User: The target is a LuxR family transcriptional regulator from Bacillota.

Target sequence: MEQRKKELKEQYKQMKPEMGILMVTSLANNKHFLIAAPNLRGMENRIKFQLSMGSFPNRTLQQDWDAYGEGNFKIETLDTLEYSKDETKTDHREDLEELREIWIERFREEQKELY

Starting binder: SDEELDAADLVKLKRLLKYIEKTIKKLEEENIAGNEEAFLNMADMVKDIEEAIEESEEKVENNPMSEETKELLEKVKEAFEKLVALFEEAKAKQ

Modelled complex:
Amino acid sequence: MEQRKKELKEQYKQMKPEMGILMVTSLANNKHFLIAAPNLRGMENRIKFQLSMGSFPNRTLQQDWDAYGEGNFKIETLDTLEYSKDETKTDHREDLEELREIWIERFREEQKELY
Amino acid sequence: SDEELDAADLVKLKRLLKYIEKTIKKLEEENIAGNEEAFLNMADMVKDIEEAIEESEEKVENNPMSEETKELLEKVKEAFEKLVALFEEAKAKQ
Repeated sequence: MEQRKKELKEQYKQMKPEMGILMVTSLANNKHFLIAAPNLRGMENRIKFQLSMGSFPNRTLQQDWDAYGEGNFKIETLDTLEYSKDETKTDHREDLEELREIWIERFREEQKELY
Repeated sequence: SDEELDAADLVKLKRLLKYIEKTIKKLEEENIAGNEEAFLNMADMVKDIEEAIEESEEKVENNPMSEETKELLEKVKEAFEKLVALFEEAKAKQ
């Protein structure tokens, strides 16, 4: 039991998940929400769970999810960020947030609606 | 009021039960054997559900809750046990 739990944790630690920016799009009104994701696959699953539970931090997106349903939304990778070649750097959150802000600015310049 | 404190917990557990039931249906309808991405996605969903149950158990342990809420938590836990059994069965086919 302790060894099984350790084995599962080692399996996930040895995976180097892709990181980047996810985009949630509501097809009914073409609004977008951009999320910095240290784990793109895991964040997509987390977002779907939070929306299903009614606990997503963006209240307007939560309201649209409840009103239009899951089928109205598309979640896709907008951009990726490569891991630092410096193996001692294990925290890329600042780089991810900076990348997200660059995309936010670009969306505003392109007049794409944001949540 | 105890009813106001309990109302949000009831809604959360009702959503969680519905999510578990939807997840069970998805697992029964989709063959995840041999599909690493589908397997990892299901593992993430099971983990999220487990964490939500643990949070609810802690809340029930530390706060007064209606009998309806306690009964619903038990239904959620029973549904989760079914999901885990199905997931372990699918995992053995991997």

All structures and effects on binding here are computed, not measured. What does R15H+N41W do to the binder?

Reply: It is predicted to be very harmful. In the starting design, R15 on helix 1 forms a salt bridge with target D66, hydrogen-bonds to the backbone of target S52 and rests against target M53 and G54. Binder N41, on helix 2, touches target R41 and hydrogen-bonds to target N45. The variant has no reliable placement, and the two changes cannot be judged separately.

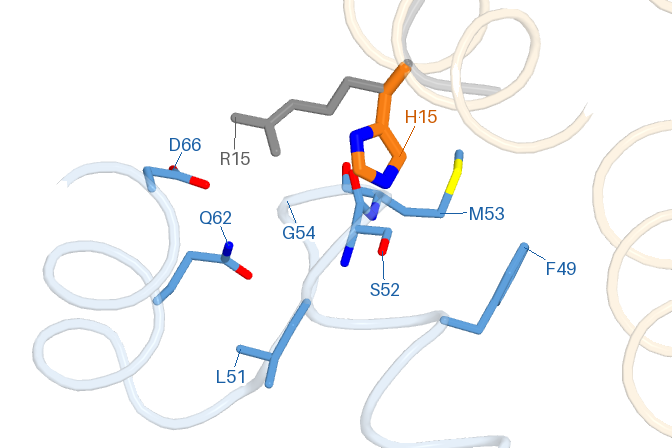
R15H overlaid on the earlier pose near target S52, M53 and D66, with the old side chain gray, the new one orange and target residues blue. Each close-up shows one of several predicted models, with close polar atoms joined by dashes; the description keeps to bonds found in a majority of the models.

User: What about R15H+A52M?

Reply: This too is predicted to be very harmful. Binder A52, on helix 2, normally lies against target F49, but no dependable pose shows where methionine would go. Both steps share R15H, which suggests that histidine, shorter and mostly uncharged, cannot stand in for arginine.

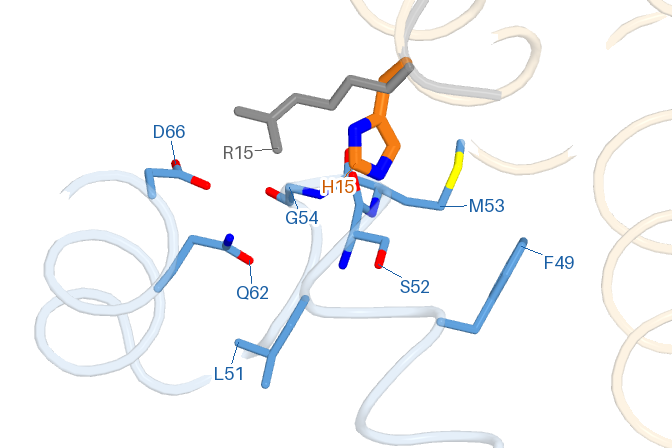
R15H laid onto the earlier pose, beside target S52, M53, G54 and D66.

User: How does I49V+E88P fare?

Reply: The pair is predicted to be harmful. Binder position 49 only grazes target F49 with either side chain. On helix 3, binder E88 has no lasting target contact, and proline just brushes target R4. The binder shifts and its K12 leaves target M53, perhaps because proline disturbs the helix or valine alters internal packing.

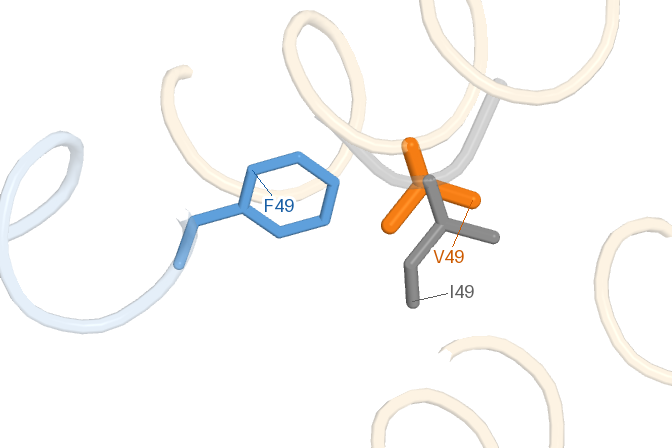
I49V next to target F49.

User: And L40E?

Reply: It is predicted to be harmless but no gain, so the starting design stays. L40, on helix 2, leans on target R41 and hydrogen-bonds to it through the backbone. Glutamate replaces those contacts with a salt bridge to the same arginine, apparently an even trade.

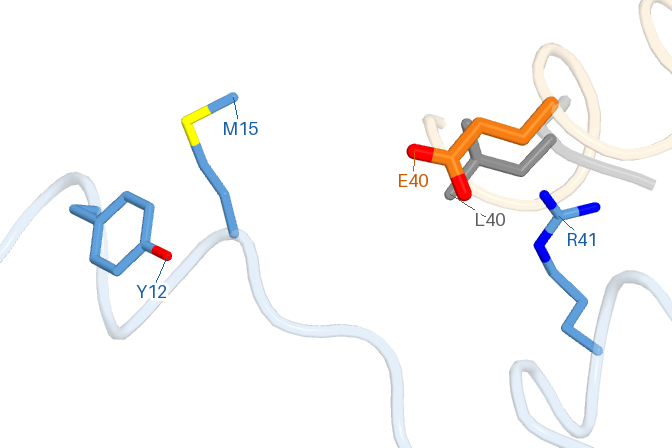
L40E with target Y12, M15 and R41.

User: What happens with Y19W?

Reply: The prediction is that it is harmful. Y19, on helix 1, sits against target F49 and S52, whereas tryptophan meets target K48 and F49 in a shifted pose. Helix 2 gains some contacts, but binder R15 leaves target M53, binder K22 loses its salt bridge to target E70, and binder L40 loses its hydrogen bond. The larger ring may not fit the original arrangement.

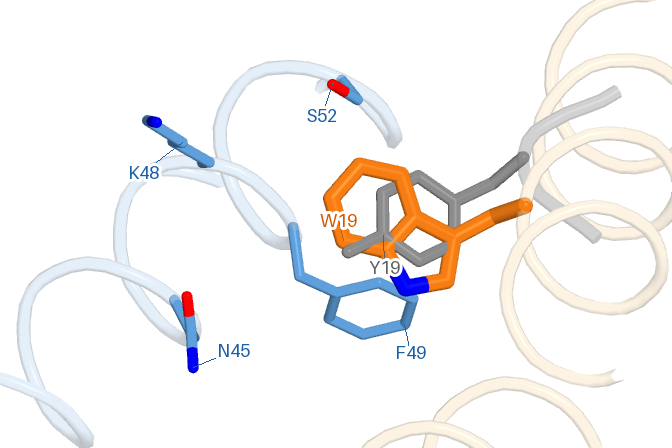
Y19W among target K48, F49 and S52.

User: What does I49V+E88I do?

Reply: This step is predicted to be harmful. Binder V49 still only grazes target F49, and I88 makes no lasting contact. Binder D48 gains packing against target R46, while binder L40 loses its hydrogen bond to target R41. I49V is a suspect because it recurs, though its own contacts do not explain the result.

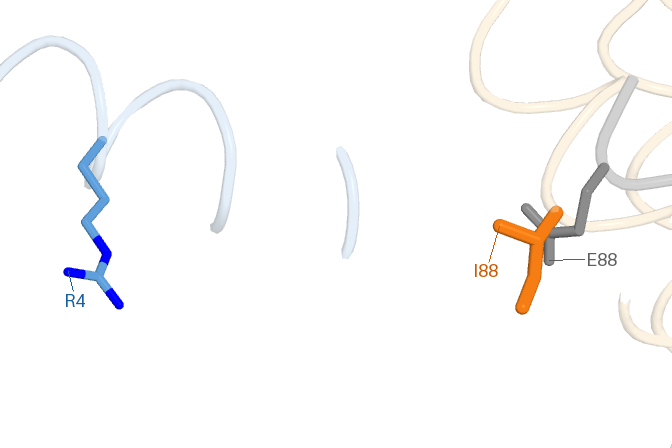
E88I and target R4.

User: And R15Q alone?

Reply: It is predicted to be very harmful, leaving no trustworthy pose. This isolates binder position 15. Glutamine can form hydrogen bonds, but probably lacks the reach and charge to engage both the target's S52 backbone and its D66.

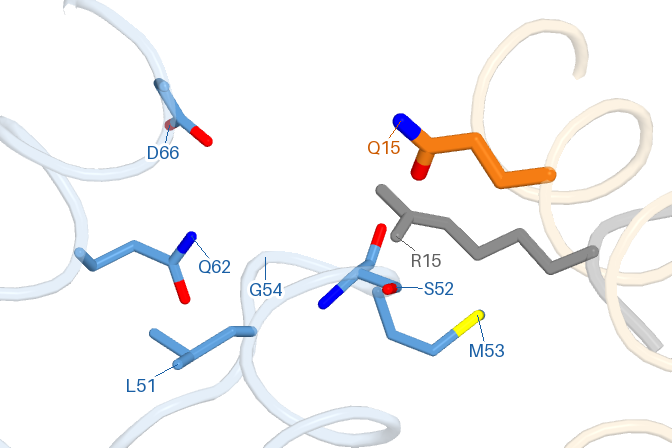
R15Q near target S52, M53 and D66.

User: How about K12F+Y19F?

Reply: Together they are predicted to be helpful, and both enter the best design so far. Binder F12 lies against target M53, as lysine does before it. Binder F19 keeps target F49 and S52 and also reaches M53. Nonpolar rings on helix 1 plausibly suit this greasy patch better than a charged tip or a hydroxyl, though neither change can take the credit alone.

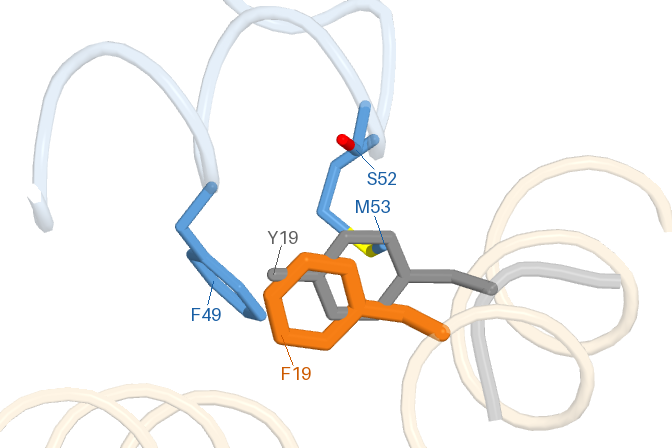
Y19F with target F49, S52 and M53.

User: From that design, what does R15M+D44V do?

Reply: It is predicted to be very harmful, and the binder cannot be placed reliably. D44, on helix 2, normally forms a salt bridge with target R41 and a hydrogen bond with target N45. Valine's side chain can make neither, and methionine cannot pair with target D66, so both helices presumably lose a polar anchor.

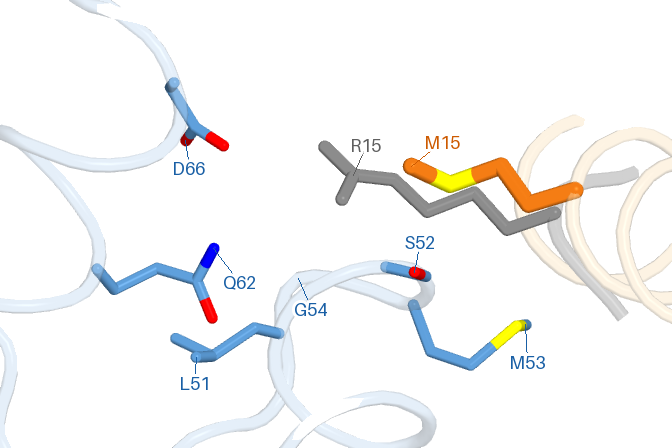
R15M beside target S52, M53 and D66.

User: What about I49K+E50V?

Reply: A very harmful effect is predicted, with no credible pose. In the best design so far, binder I49 brushes target F49 and binder E50 forms a salt bridge with target K5. Valine cannot keep that pairing, and lysine may put a charge where helix 2 needs nonpolar packing.

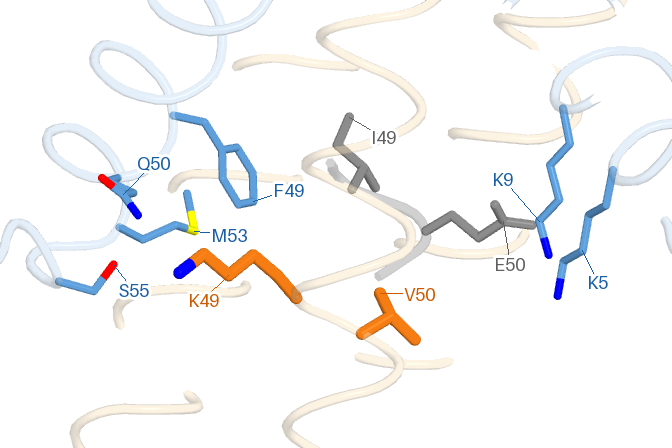
I49K+E50V overlaid on the earlier pose, with target K5, K9 and F49.

User: And D48P+F87I?

Reply: The combination is predicted to be very harmful. D48, on helix 2, touches target R46 and F49 and pairs with the arginine's charge, while proline keeps only F49. Binder I87, on helix 3, scarcely reaches target L8. Binder R15 and N41 also lose their hydrogen bonds, so proline may distort the helix enough to disturb the wider interface.

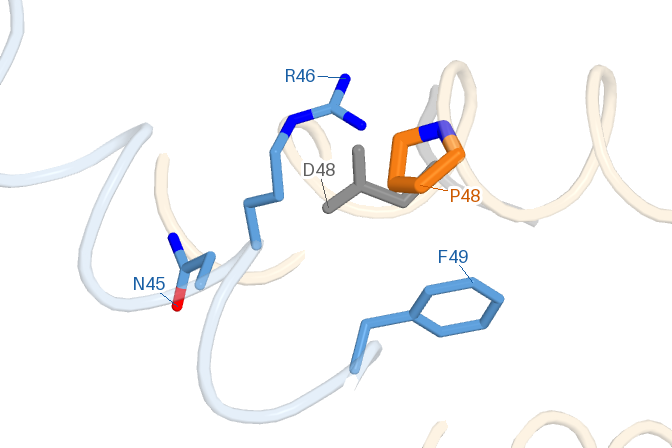
D48P with target N45, R46 and F49.

User: What does R15F do?

Reply: It is predicted to be very harmful, and no reliable pose emerges. A ring could in principle cover target M53, but offers nothing polar to target D66 or the S52 backbone. Bulk alone seems insufficient here.

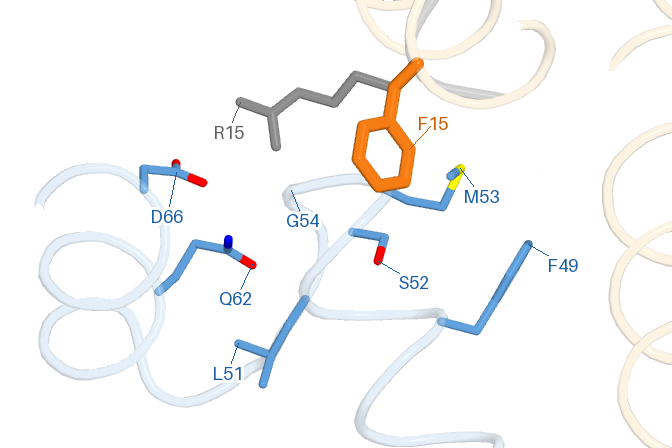
R15F laid onto the earlier pose, near target S52, M53 and D66.

User: How does F39Y+D48P turn out?

Reply: This pair is predicted to be harmful. Binder position 39 has no stable target contact with either ring, and P48 again keeps target F49 but loses R46. As the pose moves, binder E51 loses its salt bridge to target R46 and binder A52 leaves target F49. That again fits proline, which lacks a backbone NH, disrupting helix 2.

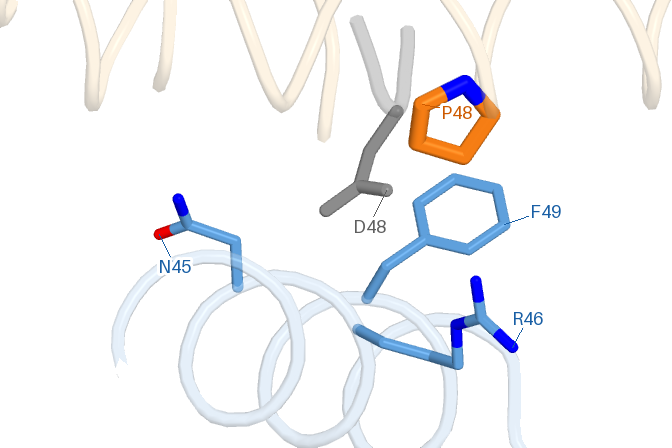
D48P beside target N45, R46 and F49.

User: What about L16M+V84Y?

Reply: These changes are predicted to be harmless, but bring no advantage and are not kept. L16, on helix 1, touches target F49 and M53, while methionine retains only M53. Binder position 84 loses a faint contact with target M1. Binder I49 settles against target F49, possibly offsetting the loss of binder R15's hydrogen bond.

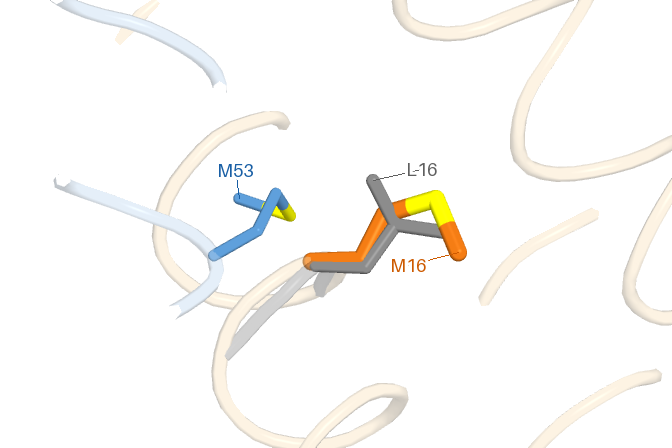
L16M at target M53, with the old binder laid onto the new pose.

User: And L16F+V46L?

Reply: The step is predicted to be harmless, leaving the best design so far unchanged. Binder F16 covers target F49 and M53 as leucine does, and binder position 46 still has no lasting target contact. Binder R15 gains a hydrogen bond to target L51's backbone, while binder K22 loses target E70. Position 16 appears to tolerate several nonpolar shapes.

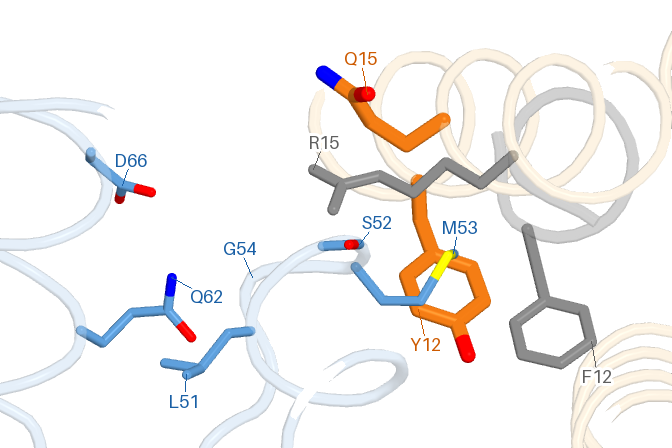
L16F with target F49 and M53.

User: What happens with F12Y+R15Q?

Reply: It is predicted to be very harmful. Both new residues touch target M53, but Q15 lacks the salt bridge to target D66 and the hydrogen bond to target S52. R15Q is very harmful alone, so it could account for the result, leaving F12Y's effect unclear.

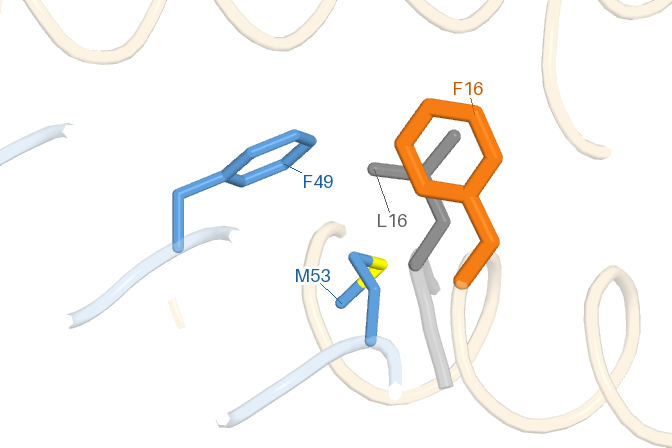
F12Y+R15Q near target S52, M53 and D66.

User: How about F19W+E50K?

Reply: The predicted effect is harmful. Binder W19 keeps target F49, S52 and M53, but binder K50 gives up the salt bridge to target K5. The pose shifts, costing binder R15 and N41 their hydrogen bonds. The shift echoes Y19W and suggests that tryptophan is too large, though the charge reversal may contribute.

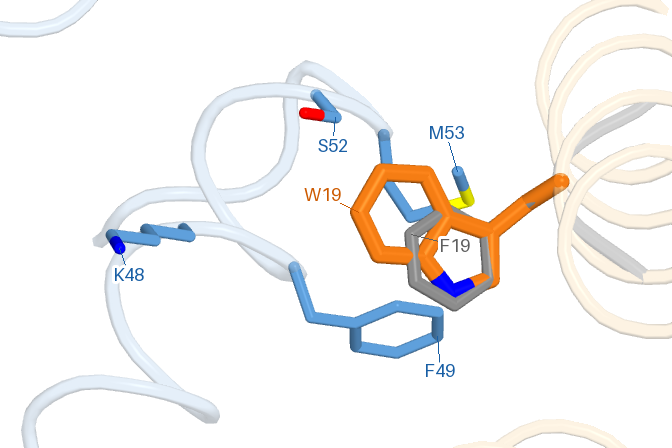
F19W with target F49, S52 and M53, the old binder overlaid on the new pose.

User: What does M45F+F80R do?

Reply: It is predicted to be helpful, and both changes carry forward. On helix 2, binder M45 has no stable target contact, whereas F45 rests against target N45. Binder N41 also packs against that asparagine, although binder F19 leaves target M53. Position 80, on helix 3, makes no lasting target contact either way. The new ring is the more direct explanation, but its effect is not isolated.

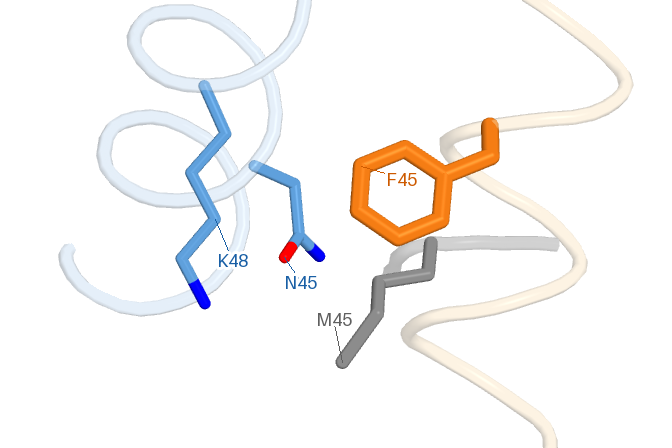
M45F beside target N45 and K48.

User: And D48L?

Reply: This change is predicted to be helpful and is kept. Leucine gives up the salt bridge with target R46 and instead nestles against both R46 and F49, while binder F19 regains target M53. A nonpolar side chain probably suits the space between the aromatic ring and the arginine's hydrocarbon stem. The salt bridge is thus dispensable, which supports backbone distortion as proline's problem.

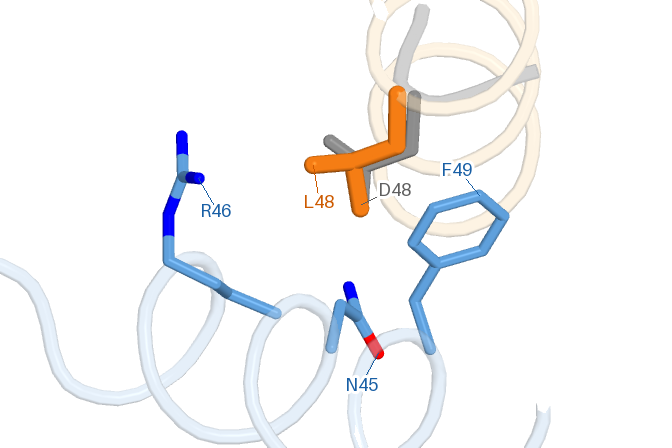
D48L with target N45, R46 and F49.

User: Which design is best overall?

Reply: The one carrying K12F+Y19F+M45F+D48L+F80R, whose predicted binding is far better than the starting design's, with a confidently modelled interface.

Final sequence: SDEELDAADLVFLKRLLKFIEKTIKKLEEENIAGNEEAFLNMADFVKLIEEAIEESEEKVENNPMSEETKELLEKVKEAREKLVALFEEAKAKQ

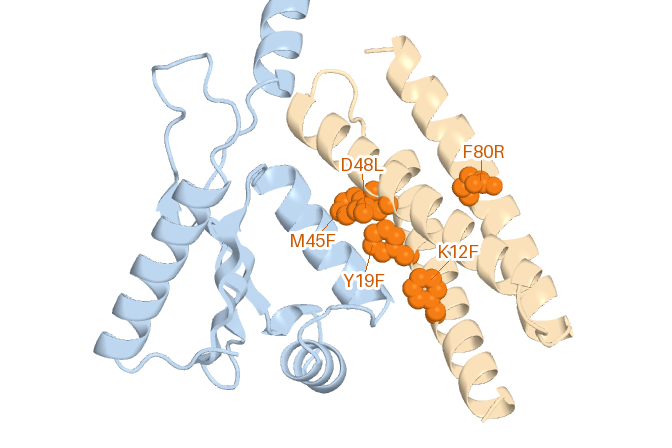
The final complex, with the target pale blue, the binder pale orange and side chains that differ from the start as orange spheres.

User: What does this target want from a binder?

Reply: The predictions favor nonpolar cover over target F49 and M53, here from binder F12, L16, F19, L48 and A52. Polar anchors surround that patch. The clearest is binder R15, which engages target D66 and the S52 backbone. Binder K22 pairs with target E70, binder N41 and D44 hold target R41 and N45, and binder F45 adds a ring against N45. Binder position 40 accepts leucine or glutamate beside target R41.

They argue against replacing R15, putting tryptophan at 19 or placing proline in the helices. Changes at binder 49 and 50 also look unfavorable, though that evidence comes only from combined changes.